The target is the bacterial ferrous iron transporter FeoA-like domain-containing protein.

Target sequence: MGLNAPKSMLGSRNQEPGGELRLGDIPLSQTVELVRIDLPTERAEPLLERGVLPGCRICPVRSSPTGDPIVSVDGSLLALRRETADCLCVRLLSDVS

Starting minibinder sequence: PDVYPVPAASPKQLDFLDLLIEVFGDLEEAVQINNRFIRFLRKGKHDKGKKSVRDALKKKGLEDKIDEVMAKADEVIAEMQ

Here is the predicted structure of the unmutated complex.
């Protein structure tokens, strides 16, 4: 139940309860669900066109030496800049739901 | 751009991309070079694909990396046949 908040974020900050996860922080091989794209419409459209939609499943498969992830979405691989991956709000898949 | 499609990636193809990222030191440039290479391979134009990678290395003054990168490129070509 406490896996969504890094230790540094448990301080006195007024953070959203339940922890907001960003794709850039997700370990390799961990499939997650996209919740929201925090990018302007013009920047979000190329992602939408490639199947990166709220509700889709995304799995980081590689991390470049510069920290930019390559992710799997619907059987396709997409390379993302780290800053872009950090604008993709995700949640862990629930095994009990 | 925020997103670059990467061709379907066997382990050899991902190893090649990782080498390009390491050699060029830049994700965008490496992915662009990789994707151009794979595009030529899918058209059966292996020589043009290799030339496109070699030319990119020369343009960056990375001639000392050509042999290593071309050896990896040959592994990808062999796998895709």

Every structure and every effect on binding described here is predicted, and none is measured.

What is the net effect on binding when the starting design takes the replacement V3L in its first strand?

Result: Essentially none is predicted. V3 nestles among the target's P46, L47, R50, L78 and L80. Leucine keeps P46, L47 and R50 but loses the others, while the binder's L27 picks up target L80 and R81. The longer side chain seems to offer no advantage, and V3 stays.

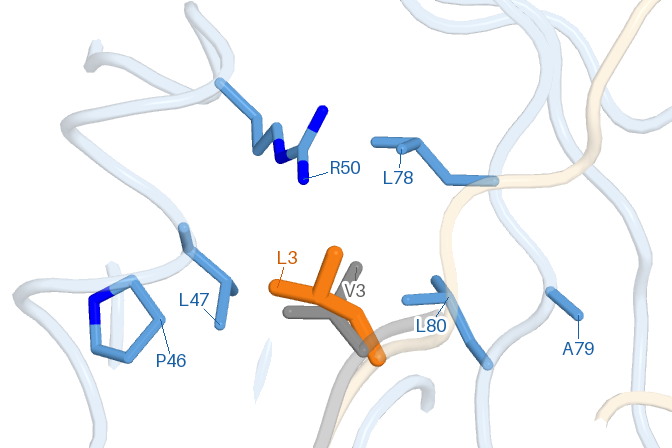
V3L beside target P46, L47, R50, L78, A79 and L80, with the old side chain gray, the new one orange and target residues blue. Here and below, any dashes link polar atoms that lie close in one sampled model; the text counts only contacts that most of the models share.

What would you expect D18R, in the binder's first helix, to do to the strength of binding?

Result: It is predicted to weaken it greatly. D18 lies against the target's R62 and forms a salt bridge with it, whereas the arginine variant cannot be placed reliably on the target. Repulsion between two positive side chains is a plausible cause. The variant is dropped.

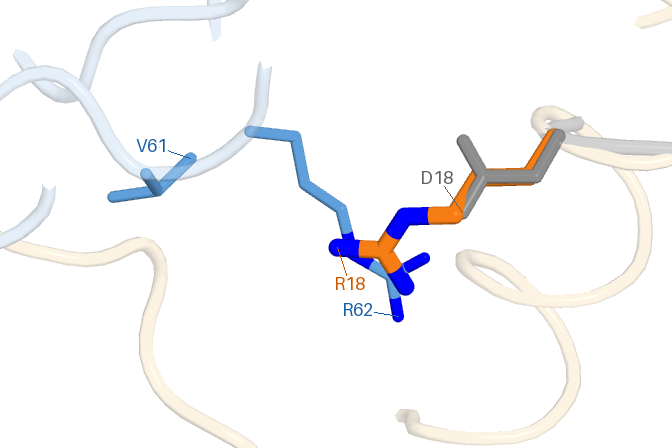
D18R, laid onto the earlier design's pose, with target V61 and R62.

Which direction does binding move with D15S and D18N together in that helix?

Result: Downward, by prediction. Both aspartates pair with the target's R62, and with neutral residues in their place the binding arrangement becomes uncertain. Lost charge attraction may be responsible, but neither replacement can be blamed individually. Neither is kept.

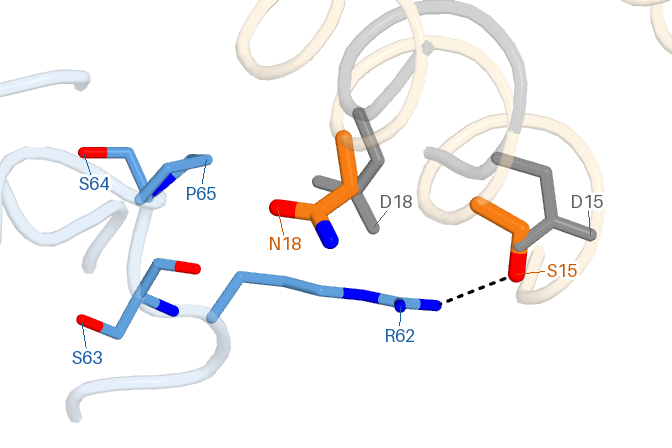
D15S and D18N with target R62, S63, S64 and P65.

Could A9Y, in the loop before the binder's first helix, boost affinity for the target?

Result: No, it is expected to reduce binding. The small A9 rests against the target's L77, and with tyrosine no dependable complex emerges. There may be too little room for an aromatic ring, and alanine remains.

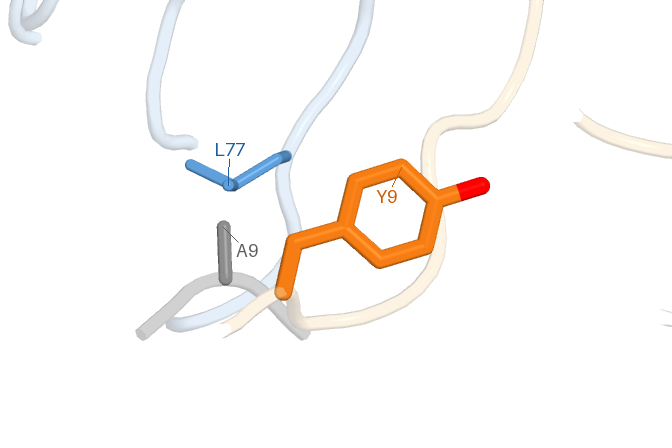
A9Y with target L77.

What is the net effect of combining L14Y in the binder's first helix with E28T in its second?

Result: A net loss in predicted binding. L14 touches the target's R62 and L77, and E28 forms a salt bridge with target R81. The variant's placement is too uncertain to show what replaces these contacts. Added bulk, lost charge or both could matter, and the starting design remains the best so far.

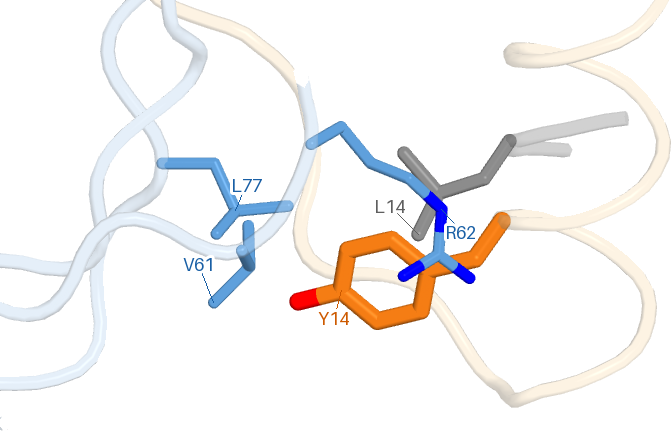
L14Y with target V61, R62 and L77.

What, if anything, should the binder loop replacement L62Y do to binding?

Result: It is predicted to strengthen it. Neither leucine nor tyrosine here makes lasting contact with the target. Elsewhere, binder L27 gains target L80 and R81, and binder D18 stops lying against target R62 while keeping its salt bridge. These shifts do not clearly explain the gain, which may be indirect. L62Y is carried forward.

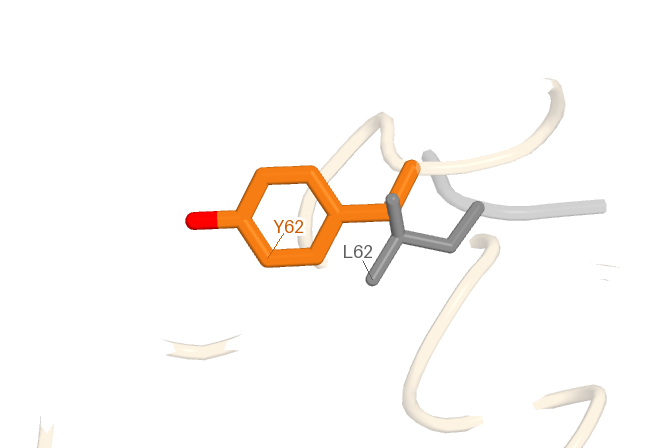
L62Y, with no target residue close enough to be drawn.

Which way does binding move when the best design so far takes D18I?

Result: Sharply upward in the prediction. D18 has a salt bridge to the target's R62 and, in this design, touches target P65. Isoleucine gives these up and leans on R62, while binder L14 gains target I70. Arginine has a hydrocarbon stem as well as a charged tip, and nonpolar contact with it may be worth more here than an ion pair. This also suggests that the lost salt bridge alone does not explain D18R. I18 is kept alongside Y62.

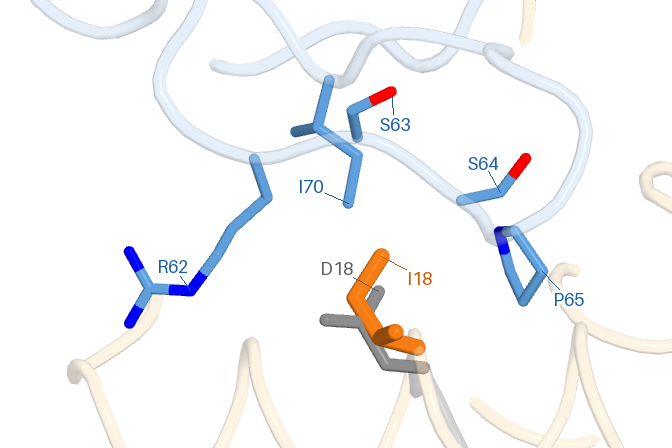
D18I with target R62, S63, S64, P65 and I70.

Could E22A, further along the binder's first helix, tighten binding?

Result: No, computed binding stays about level. Glutamate and alanine both touch the target's P65, so this contact seems to need neither length nor charge. The best design so far keeps E22.

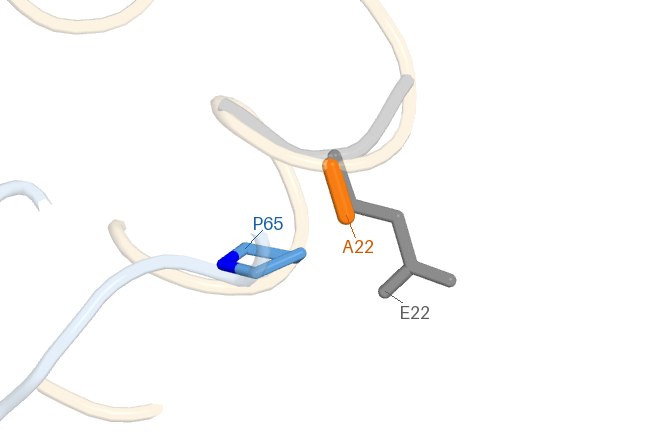
E22A with target P65.

What is the net effect on binding of P5Q, in the binder's first strand?

Result: No appreciable change is predicted. P5 sits against the target's R50, whereas glutamine only grazes target R50, S76, L77 and L78. The proline ring appears dispensable, but glutamine finds no firm partner and is not adopted.

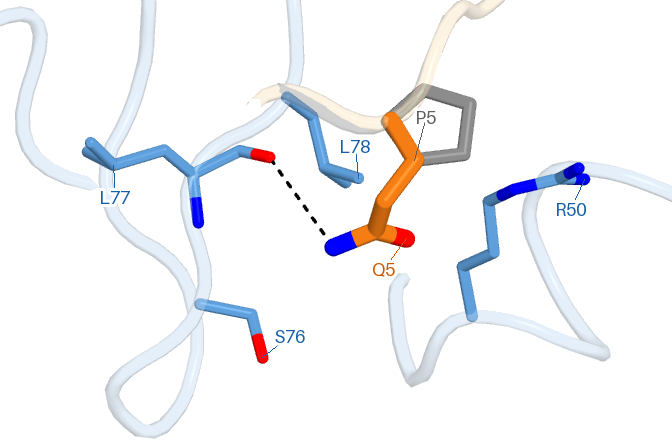
P5Q with target R50, S76, L77 and L78.

What would you expect from L14W, in the binder's first helix?

Result: Much weaker predicted binding. L14 now fits against the target's R62 and I70. Tryptophan reaches target V61, R62 and L77 but loses I70. Binder I18 gains target S63, yet the backbone hydrogen bond from binder P11 to target R62 disappears. The large ring probably disturbs the seating of the helix, and leucine stays.

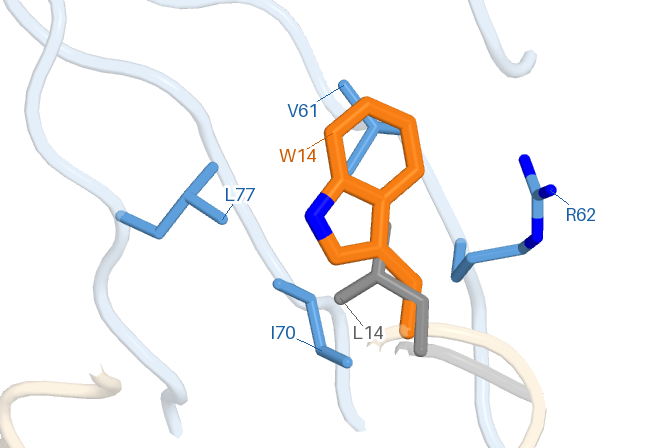
L14W with target V61, R62, I70 and L77.

Which direction does binding move with L14S at the same position?

Result: Steeply downward, as modelled. Serine only brushes the target's R62 and loses leucine's contact with target I70, and binder P11 again loses its hydrogen bond. A small polar side chain probably leaves empty the space that leucine fills. This variant is set aside.

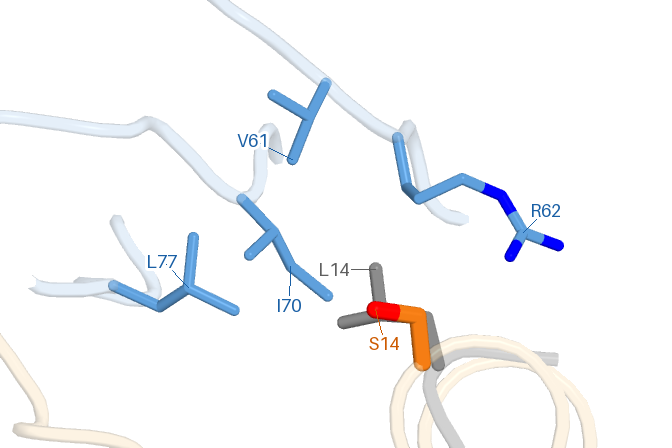
L14S with target V61, R62, I70 and L77.

Could L27H, in the binder's second helix, raise affinity?

Result: No, it is predicted to lower it. L27 contacts the target's D68, L80 and R81. Histidine keeps the two charged neighbours but loses L80. Meanwhile, binder I18 gains target S63 and binder I21 loses target S64. The missing leucine-to-leucine contact may account for the decline, as may the shift along the first helix. L27 is retained.

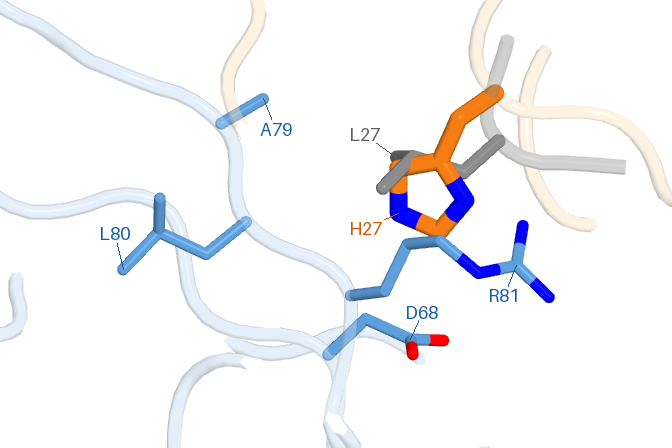
L27H with target D68, A79, L80 and R81.

What is the net effect of P11H, near the start of the binder's first helix?

Result: Predicted binding is about the same. Histidine preserves proline's backbone hydrogen bond to the target's R62 and adds a side-chain bond to that residue. The addition may gain little because both partners must give up bonds to water. P11 stays.

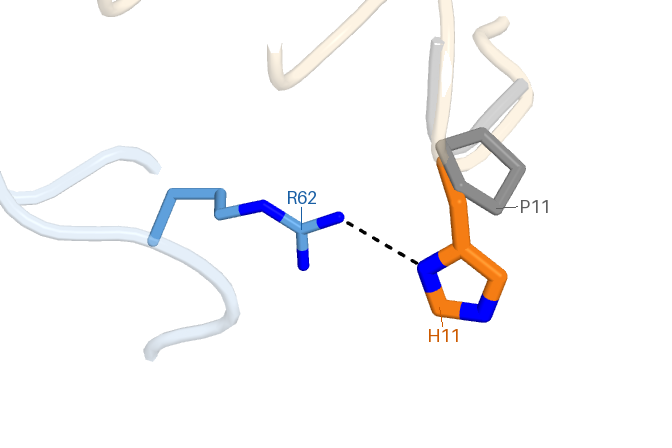
P11H with target R62.

What would you expect P11E and D15N, made together in that helix, to do to binding?

Result: They are predicted to weaken it. E11 forms a salt bridge with the target's R62 in place of proline's backbone hydrogen bond, while N15 makes a hydrogen bond to R62 in place of aspartate's salt bridge. The negative charge may be better placed at position 15, although the two effects cannot be separated. Both replacements are discarded.

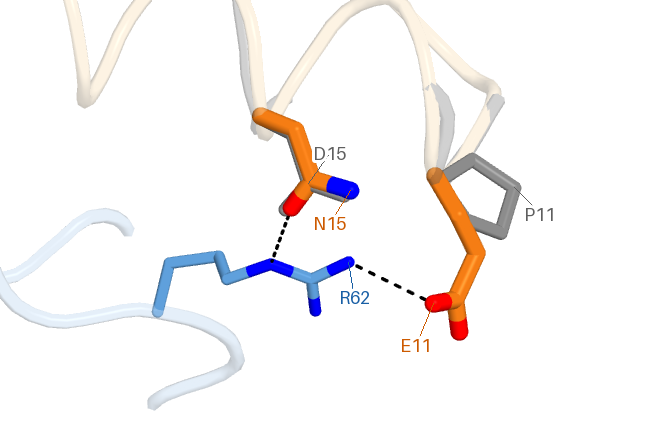
P11E and D15N with target R62.

Which way does binding move when L14Y alone is made in the best design so far?

Result: Far downward, by prediction. Leucine lies against the target's R62 and I70, but the tyrosine variant has no trustworthy bound arrangement. With E28T absent, the loss here belongs to L14Y. As with tryptophan, an aromatic ring probably fits poorly, and it is not kept.

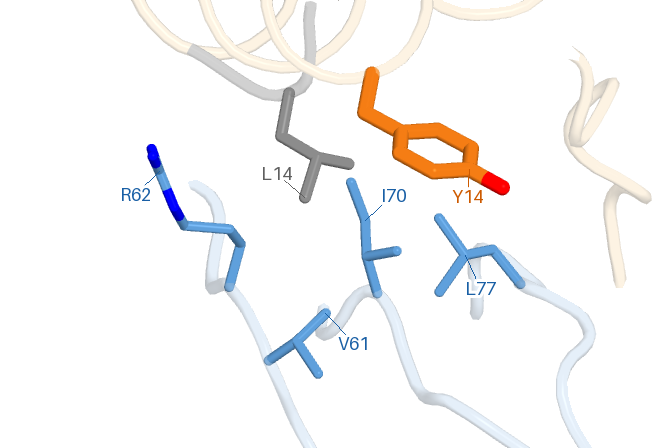
L14Y with target V61, R62, I70 and L77.

Could L14R improve the binder's hold on the target?

Result: No, a large loss of binding is expected. The complex is too uncertain to assign new contacts. Arginine would bring a positive charge to where leucine meets the target's positive R62 and nonpolar I70, likely suiting neither. Taken together, the variants suggest that position 14 needs a medium-sized aliphatic side chain, and L14 remains.

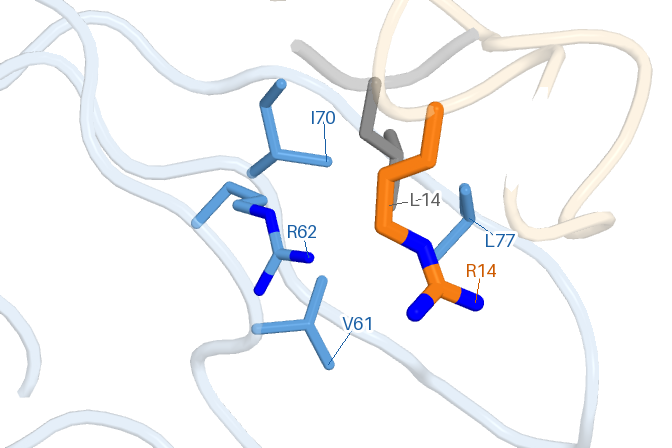
L14R with target V61, R62, I70 and L77.

What is the net effect of P5E in the binder's first strand together with K72M in its fourth helix?

Result: A net gain in predicted binding. E5 keeps proline's contact with the target's R50 and adds a salt bridge to it. Binder position 72 has no persistent target contact as lysine or methionine. The new charge pair is the likelier explanation, especially since neutral glutamine brings no gain, but K72M could contribute indirectly. Both are carried forward.

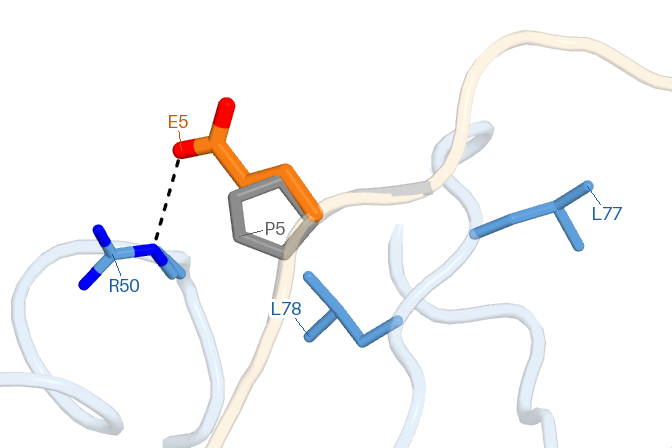
P5E with target R50, L77 and L78.

What should D2Y, in the loop at the binder's N terminus, do to the strength of binding?

Result: It is predicted to weaken it. D2 lies against the target's R43 and T84, with a salt bridge to the first and a hydrogen bond to the second. Tyrosine makes only a backbone hydrogen bond to T84. Binder P1 now touches target R43 but loses its backbone bond to target R81, and binder Y4 gains packing with target A79. These additions apparently fail to repay the lost polar contacts, so D2 stays.

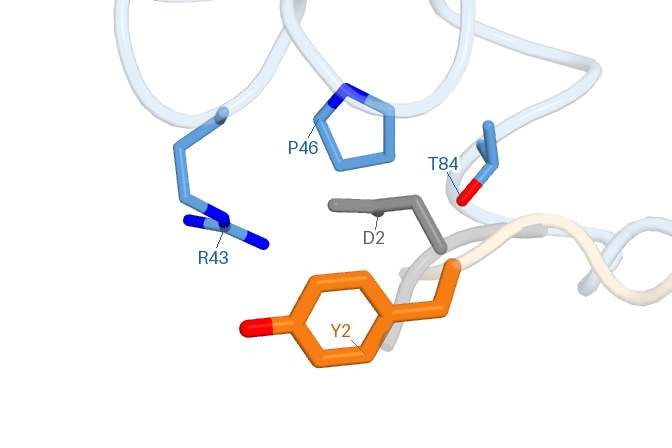
D2Y with target R43, P46 and T84.

The best design overall carries P5E, D18I, L62Y and K72M. It is predicted to bind far better than the starting design, and its interface is modelled with confidence.

Final sequence: PDVYEVPAASPKQLDFLILLIEVFGDLEEAVQINNRFIRFLRKGKHDKGKKSVRDALKKKGYEDKIDEVMAMADEVIAEMQ

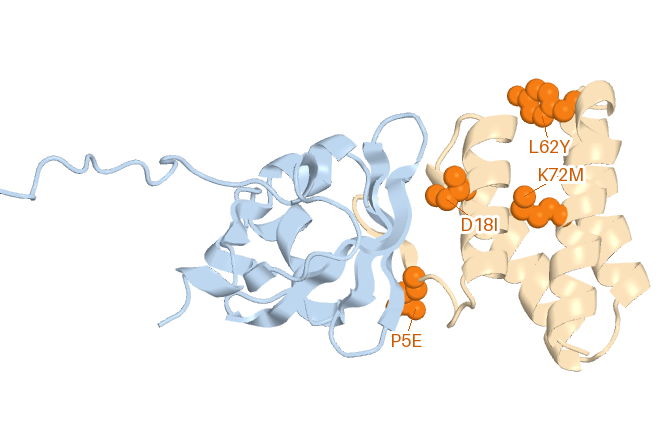
The whole final complex, with the target pale blue, the binder pale orange and side chains that differ from the start as orange spheres.

What, then, does this target want from a binder? The predictions favor an N-terminal segment that pairs with the target's strand, using backbone hydrogen bonds from binder Y4 and V6 to target A79 and L77. Beside it, binder V3 supplies an aliphatic side chain to the patch around target P46, L47, L78 and L80. Acidic residues at binder positions 2, 5 and 15 meet target R43, R50 and R62, respectively, although the evidence for 5 and 15 comes from paired replacements.

On the binder's helices, the predictions favor aliphatic packing: L14 and I18 against target R62 and I70, supported by L17 on target I70, I21 on target S64, and L27 on target L80 and R81. Binder Y62 is favored without steadily touching the target, and positions 11 and 22 tolerate the single replacements tried.

In the binder, the predictions disfavor arginine at 14 or 18, an aromatic or small polar residue at 14, tyrosine at 2 or 9, and histidine at 27.